Designing a minibinder against a bacterial NAD(P)H-dependent oxidoreductase

The target is a bacterial NAD(P)H-dependent oxidoreductase, possibly a single domain of the enzyme. Its site combines a strand whose backbone is available for hydrogen bonding with a largely nonpolar surface of neighboring helices and loops.

Target sequence: MTCFKTGNACSFDDDFNLIAPAILEADAVVYTMPVYWYSIPAQIKGVIDRIFSLVVGGKDVAGKKMGLICCCEEHNPTVMDGVRIPIERTAALLKWDMVGQVLIPGVLNEREIKKTNGCKQAAELAHKF

The binder has 63 residues, with two strands followed by a helix.

Starting sequence: MRAKRVPIIDLSSPDQGPVREEVPVFAIPVPARATPRERRLLRALHRLRERVARELARRNAAQ

Co-folded model of the target and the binder:
Amino acid sequence: MTCFKTGNACSFDDDFNLIAPAILEADAVVYTMPVYWYSIPAQIKGVIDRIFSLVVGGKDVAGKKMGLICCCEEHNPTVMDGVRIPIERTAALLKWDMVGQVLIPGVLNEREIKKTNGCKQAAELAHKF
Amino acid sequence: MRAKRVPIIDLSSPDQGPVREEVPVFAIPVPARATPRERRLLRALHRLRERVARELARRNAAQ
């Protein structure tokens, strides 16, 4: 199973080939995810890796705005470091402008998110695009 | 600062048509089999995503 043939994006039949045109055309991307095992969920990591494949294959993805929304069940916000730090680093590498982050610890469900200031932070994030 | 029109995409719906112009592209996991716990946490994340999307829609409609 090989995604890196000379000069081509991955030809494997997965969801990314359907998503890539939308990402390439977008002026902004917002990653939205929980923390799985102190890290980026595999589905999102796959998207990030394939964006990098597009860059290696010669596509220009620079100049986008981006944001991060992340929640975790544990109360210690450093649990989200394994999401936040790689996202910040890859955005910088891609020359994406990270305009803001909404990082909400200690939530298990929608009822709990309403008790935080997360919705206010989400609204503030929207204004930065 | 200019308002920007960006597509929405749902990673679990690869056969969606042309991009929607109201909000940023949101990359959010949609596991094929989610436990009830995972679904509850993802619903909280969708609440935040929806708030971003609604706020941008209000701004765009005010133009």

None of these binders has been made or assayed, so every structure and outcome is computed rather than measured.

At the start, binder V25 and A27, in the second strand, pair with the backbone of target A28, V30 and T32. The binder helix lays L41, L45, L48 and V52 across a surface that includes target P34, I69, I113 and A122. In each round a script mutates the best design so far, and the mutations carry forward only if the result is better.

Round 1. What happens with binder mutations P7→V in the first strand, V23→I in a loop and A27→N in the second strand?

Prediction: The set is favored by the calculation and carries forward. The binder shifts. Where P7 had no lasting contact, V7 rests against target A22 and A26 and pairs with the backbone of target A28 and V30. Binder R5 adds backbone bonds nearby, while position 27 loses its pairing and I23 stays off the target. The first strand thus takes over from the second. Proline lacks a backbone NH, so replacing it plausibly permits the exchange, although no mutation is isolated here.

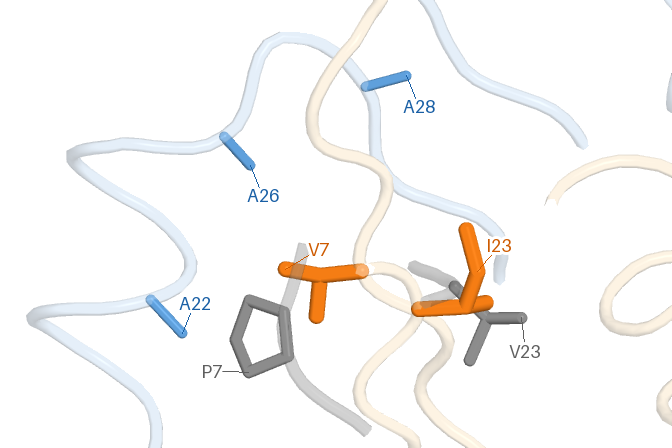
P7→V and V23→I, with the old binder laid onto the new pose, old side chains gray, new ones orange, and target A22, A26 and A28 blue. Dashes in these pictures mark polar contacts in a single prediction; the description keeps to bonds found in a majority of the models.

Round 2. What about V7→L in the binder's first strand, with L48→D in its helix?

Prediction: Predicted binding is reduced, and the pair is dropped. Binder L7 keeps the backbone pairing. Binder D48 hydrogen-bonds to the backbone of target C119 but gives up leucine's contacts with target I69 and I113. One hydrogen bond probably cannot repay the cost of putting a charge in this nonpolar pocket.

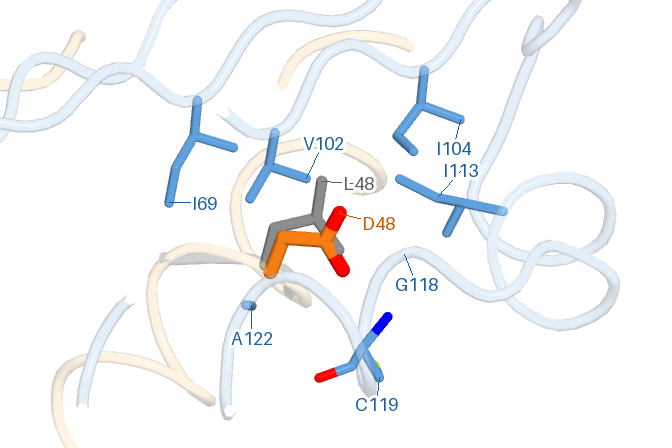
L48→D among target I69, I113, G118, C119 and A122.

Round 3. How does the binder fare with N27→Y in the second strand, plus L48→Y and L56→A in the helix?

Prediction: The calculation strongly disfavors this set. It cannot place the variant reliably, so there are no new contacts to read. Tyrosine may crowd the pocket that binder L48 filled, and alanine may be too short to replace binder L56 against target A126 and F129.

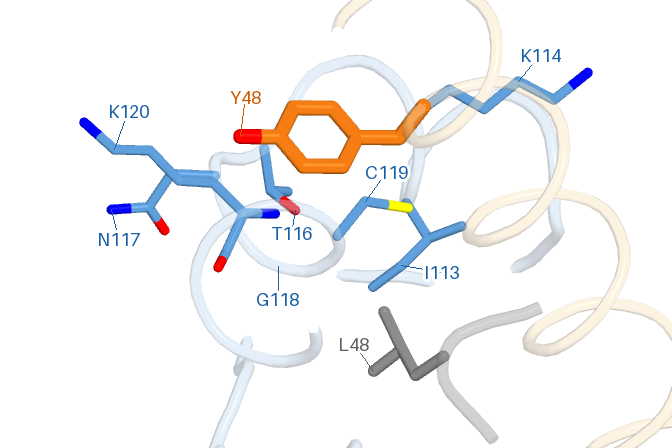
L48→Y, laid onto the earlier design's pose, with target I113, G118 and C119.

Round 4. What follows from M1→Q at the binder's tip, L11→H in its first strand and L41→I in its helix?

Prediction: Predicted binding is essentially unchanged, so nothing is kept. Binder Q1 retains a backbone bond to target K65. Binder H11 covers much of leucine's patch, including target P34, P41 and I44, and adds backbone pairing with target T32. Binder I41 touches target E73 and L108 but loses the backbone bond to the latter. Gains and losses may cancel.

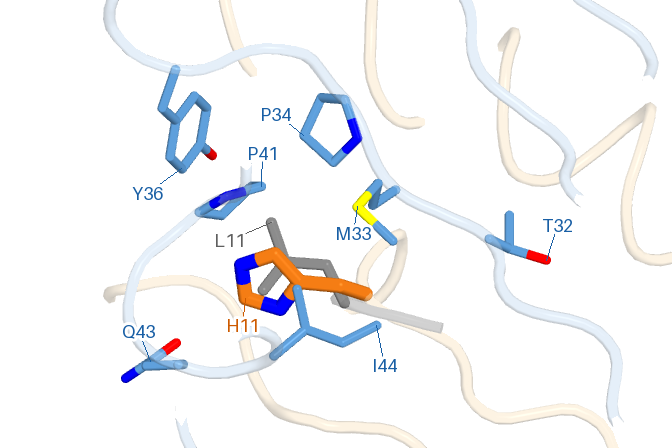
L11→H beside target T32, P34, P41 and I44.

Round 5. What if the binder's first strand takes I9→E and L11→M, and its helix R51→K?

Prediction: These are predicted to be harmless, with no gain to carry forward. Binder E9 keeps its backbone pairing and hydrogen-bonds to target Y31. Binder M11 covers leucine's patch, and K51 lies against target A122 and A123 as arginine did. Pairing through the backbone may explain why such a different side chain fits at position 9.

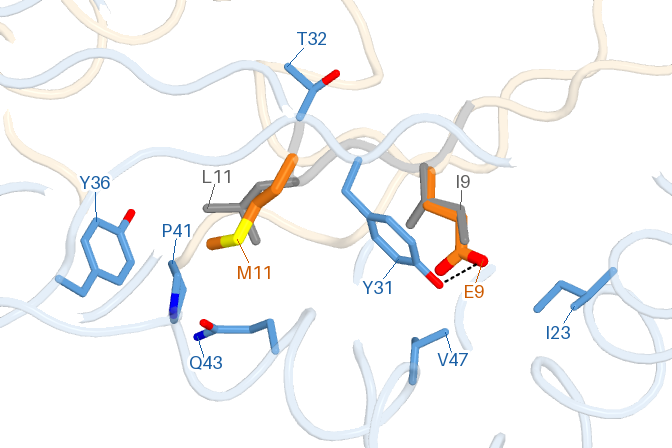
L11→M and I9→E with target Y31, T32, Y36 and P41.

Round 6. What do P31→D in a binder loop and R40→Q and V52→L in the helix do?

Prediction: Predicted binding is improved, giving a new best design so far. Binder V52 touched target A122 and A126, whereas the longer L52 reaches target V30, I69 and L125 as well as A126. Binder Q40 settles against target N109, and D31, like the proline, only grazes target Q43. Fuller nonpolar packing at position 52 is a likely contributor, though the three mutations arrive together.

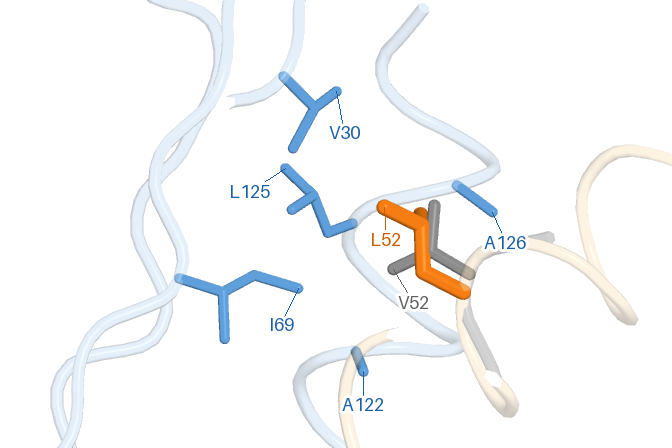
V52→L among target V30, I69, A122, L125 and A126.

Round 7. How does the binder helix respond to L48→F and R49→H?

Prediction: The pair is disfavored by the calculation. Binder F48 keeps leucine's partners and adds target I104 and V107, while H49 stays against target T32. However, binder L41 loses its backbone bond to target L108, and binder A44 leaves target I113. The ring may gain its contacts by unseating the neighboring stretch of helix.

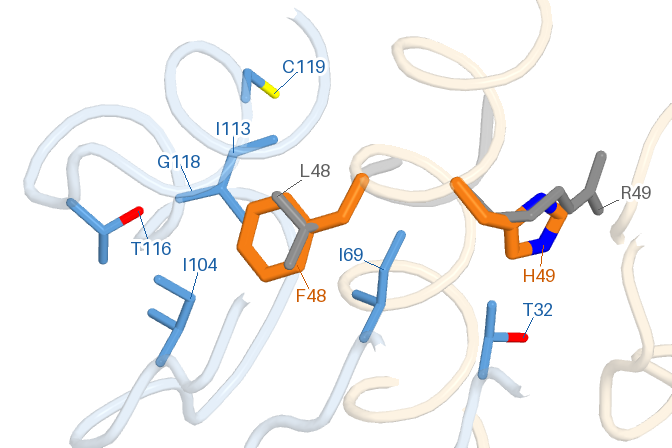
L48→F and R49→H with target T32, I69, I104 and I113.

Round 8. And V19→G in a binder loop, with L45→Y and L48→K in the helix?

Prediction: This combination is predicted to be very harmful. Binder position 19 stays off the target. Binder Y45 gains target P34 but loses I69 and C70, while binder K48 trades target I113 for I104. The backbone bond to target L108 disappears again. Burying a hydroxyl and a charge on the helix's nonpolar face is probably costly.

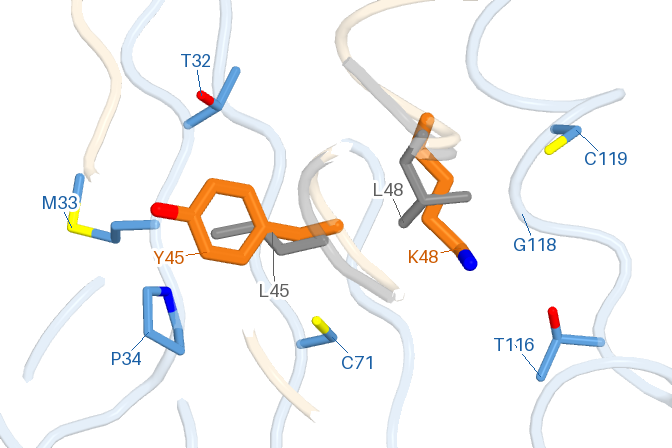
L48→K and L45→Y with target T32, P34, C71 and C119.

Round 9. What comes of P29→F in the binder's second strand and E55→V in its helix?

Prediction: Predicted binding is reduced. Binder position 29 only brushes the target with either residue. Binder V55 still touches target A123, A126 and H127, but cannot make glutamate's hydrogen bond to that histidine. That loss may matter, although contacts also rearrange elsewhere.

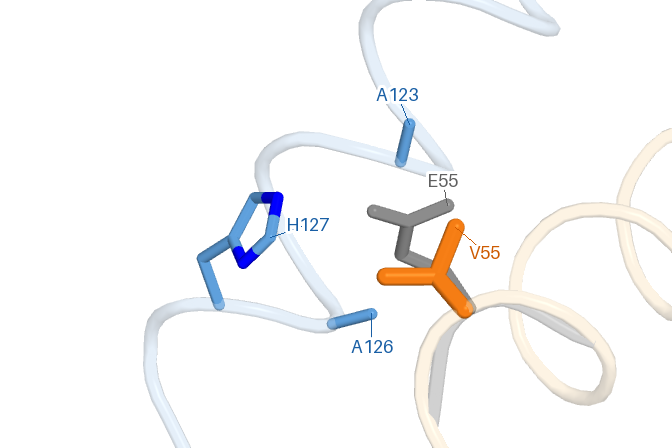
E55→V beside target A123, A126 and H127.

Round 10. What about I8→V and I9→L in the binder's first strand, with L41→F in the helix?

Prediction: The calculation disfavors the set. Binder V8 remains marginal to the interface, and L9 keeps its pairing with target V30 and T32. Binder F41 spreads onto target C72, E73 and V107 but loses the backbone bond to target L108. That bond also vanished in round 4 without a net penalty, so it is an incomplete explanation.

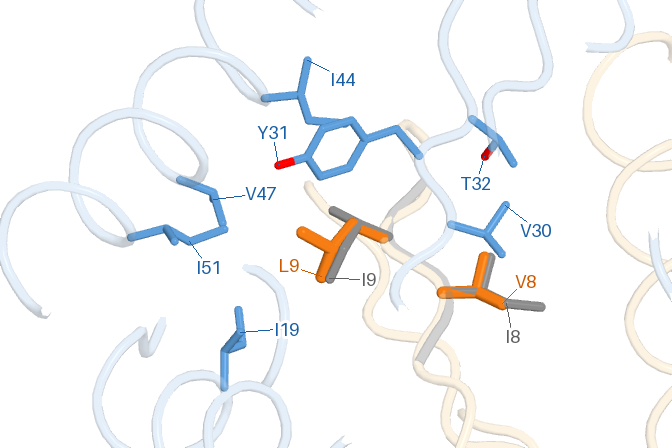
I9→L and I8→V along target V30, Y31 and T32.

Round 11. Where do the binder loop mutations P18→E and V19→I lead, together with L41→I in the helix?

Prediction: Predicted binding is about the same, and the best design so far stands. Neither loop position engages the target steadily, before or after. Binder I41 still touches target L108 but loses the backbone bond to it, along with target P34 and C71. Position 41 seems to have some latitude.

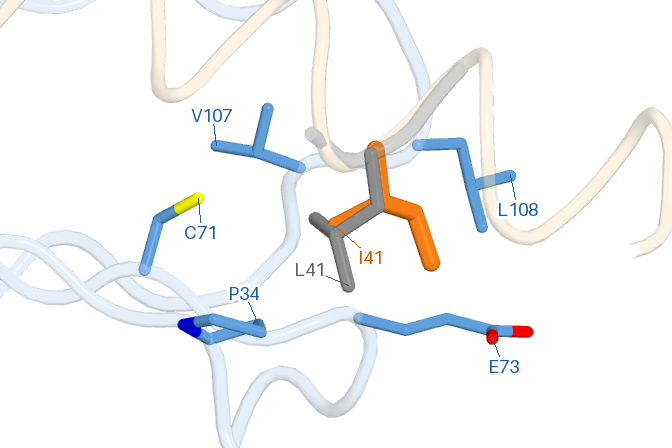
L41→I with target P34, C71 and L108.

Round 12. What happens with Q16→Y in a binder loop, I28→K in the second strand and L52→R in the helix?

Prediction: Predicted binding is greatly reduced. The binder sits differently on the target. Its R52 abandons the pocket of target V30, I69 and L125 and forms a salt bridge with target E73. Binder K28 loses isoleucine's contacts with target Q43, I44 and V47, while binder Y16 now meets that glutamine. Charges at two nonpolar contacts probably make the earlier arrangement unfavorable.

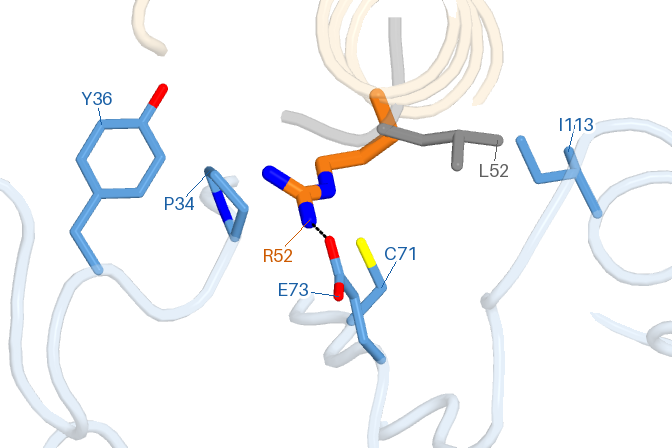
L52→R, with the old binder laid onto the new pose, near target P34, C71 and E73.

Round 13. How does the binder's first strand take V7→M and I8→F?

Prediction: The pair is predicted to be harmless but no better, and is not kept. Binder M7 exchanges target A22 and A26 for I19 and I23 while preserving its backbone pairing. Binder F8 rests on target V30, which isoleucine only grazed. Here the strand appears to accommodate larger side chains.

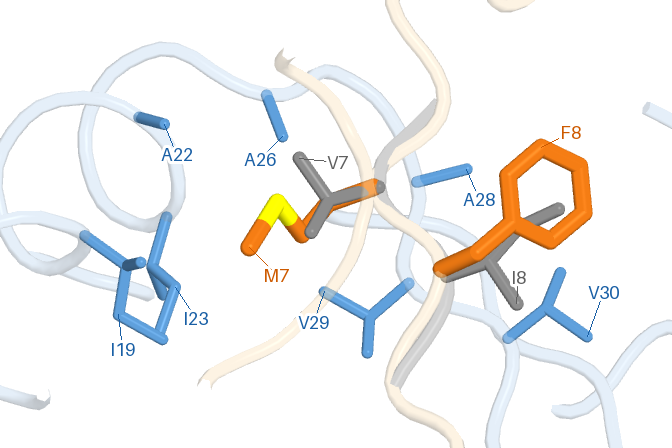
V7→M and I8→F with target I19, A22, I23 and V30.

Round 14. What if I8→V in the binder's first strand is combined with Q16→Y in the loop?

Prediction: Together they are predicted to be harmful. Binder position 8 still only brushes target V30 and T32, and position 16 has no stable partner. Elsewhere, binder V6 gains target F129 and binder A3 loses target D27. These small changes do not explain the result.

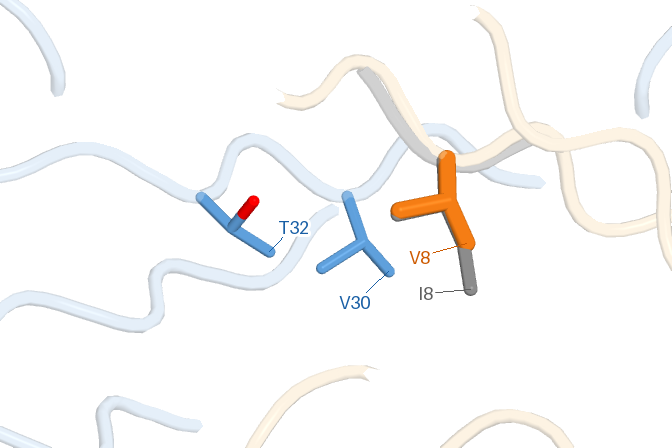
I8→V beside target V30 and T32.

Round 15. What about D10→H in the binder's first strand and N27→Q in its second?

Prediction: The pair is strongly favored by the calculation and carries forward. Binder H10 hydrogen-bonds to target T32, which aspartate only skimmed. Next door, binder L11 gains backbone pairing with target T32 and contact with M33, while binder position 27 remains off the target. Histidine may secure this end of the strand. Yet similar bonds appeared in earlier variants that did not improve, so the contacts do not fully explain the gain, and Q27 may contribute.

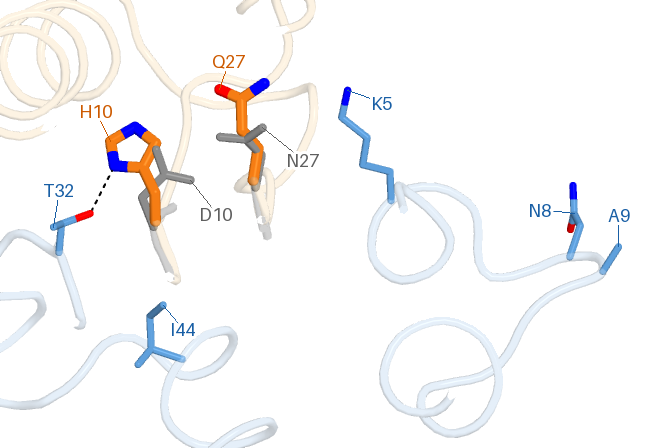
D10→H and N27→Q with target K5, N8, A9, T32 and I44.

Round 16. What follows from M1→D at the binder's tip and L41→M in its helix?

Prediction: Predicted binding is practically unchanged, and neither is kept. Binder D1 holds target K65 through the backbone, as methionine did. Binder M41 preserves the contacts with target P34 and C71 and the backbone bond to target L108. A flexible nonpolar chain seems an adequate substitute for leucine here.

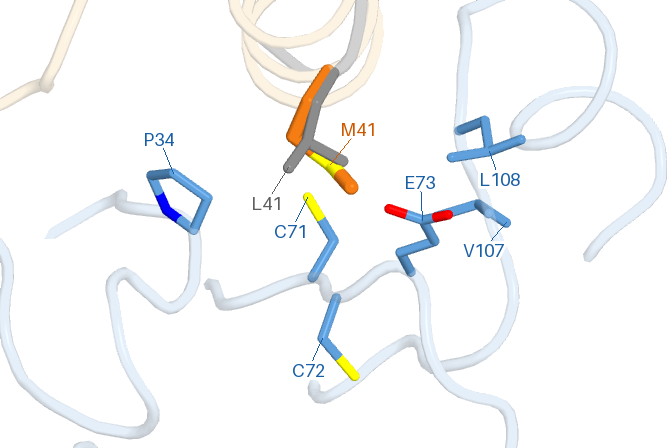
L41→M among target P34, C71, E73 and L108.

Round 17. How does the binder fare with L11→N in the first strand and L45→Y in the helix?

Prediction: The calculation strongly disfavors the pair. Binder N11 keeps its backbone pairing but loses target Y36 and Q43. Binder Y45 adds target P34, while other helix residues lose target E73, V107 and I113. Both variants carrying Y45 do much worse, which suggests that the ring fits poorly, although the polar N11 may share the blame.

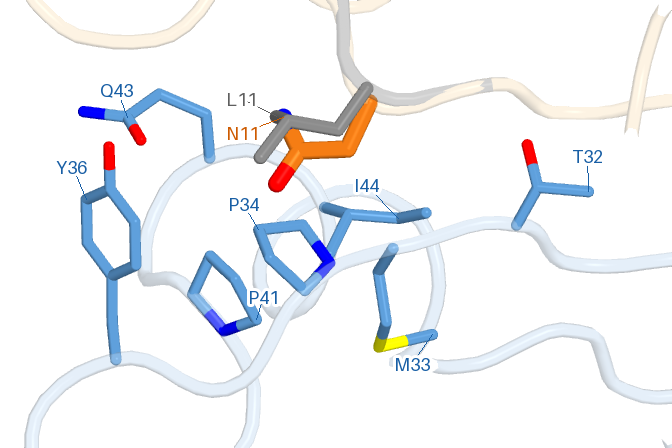
L11→N with target T32, Y36, P41 and Q43.

Round 18. What do V6→F in the binder's first strand, V30→A in a loop and R47→Q in the helix do?

Prediction: They are predicted to be harmless, without a gain worth keeping. Binder F6 adds target F129, while A30 largely withdraws from target Y36. Binder Q47 replaces a salt bridge to target E110 with hydrogen bonds to target E110 and K114. A neutral amide can partner either charge, which may offset the lost bridge.

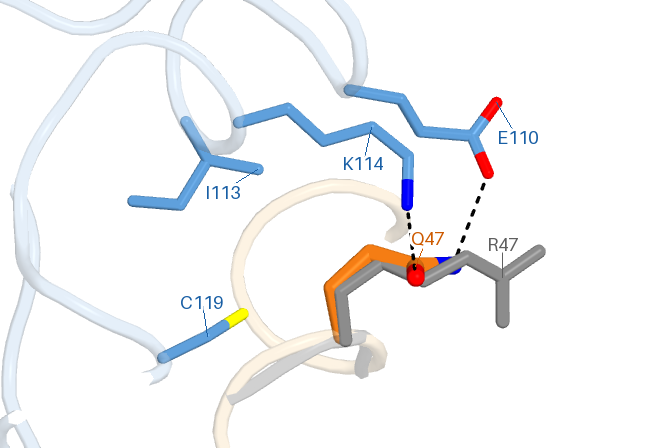
R47→Q beside target E110, I113 and K114.

Round 19. What comes of F26→Y in the binder's second strand, with R37→I and L56→Y in the helix?

Prediction: Predicted binding is sharply reduced. The binder shifts, and its Y26 keeps target I19 and A22 but loses L18. Binder I37 gains nonpolar contacts around target P34 and V107 but forfeits the salt bridge with target E73, and binder Y56 comes away from target A126. Altering both ends of the helix may unseat it, though no single mutation can be blamed.

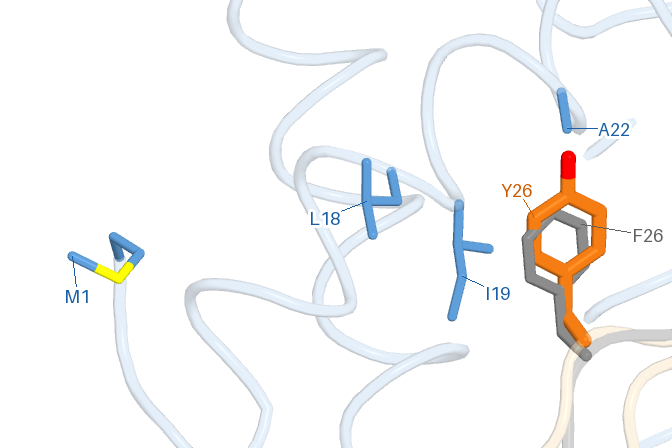
F26→Y beside target L18, I19 and A22.

The best design overall is the one from round 15, with predicted binding greatly improved over the start. It carries P7→V, D10→H, V23→I, A27→Q (by way of asparagine), P31→D, R40→Q and V52→L.

Final sequence: MRAKRVVIIHLSSPDQGPVREEIPVFQIPVDARATPRERQLLRALHRLRERLARELARRNAAQ

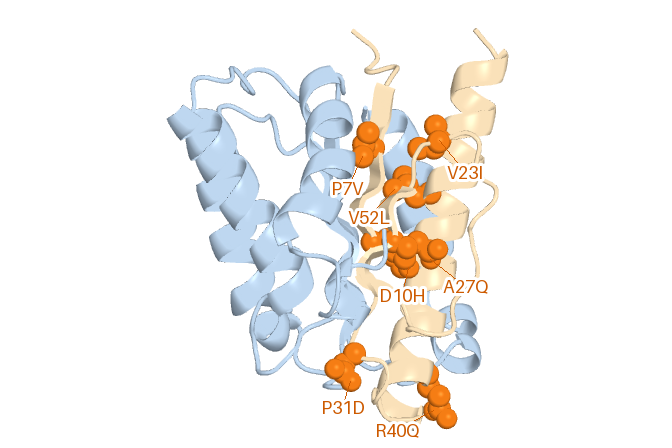
The whole final complex, with the target pale blue, the binder pale orange and side chains that differ from the start as orange spheres.

What, then, does this target want from a binder? The predictions favor a strand, here binder residues 5 to 11, paired with the target backbone from D27 to T32. They favor a nonpolar residue with a backbone NH at binder position 7, histidine at 10 beside target T32 (seen only together with binder Q27), and a sizeable side chain such as leucine or methionine at 11. Binder F26 adds nonpolar contact with target L18, I19 and A22.

They also favor a helix with leucines at binder positions 41, 45, 48 and 52, the last reaching target V30, I69 and L125. Position 41 accepts isoleucine or methionine, whereas every variant that replaces L45 or L48 does worse. Polar contacts flank this face: binder R37 with target E73, binder R47 or Q47 with target E110, and binder E55 with target H127.

Because the mutations always come in groups, these preferences are inferences. With that caution, the predictions argue against proline in the pairing strand, charges at binder positions 28, 48 and 52, and aromatic rings on the helix's contact face, even when those rings touch more of the target.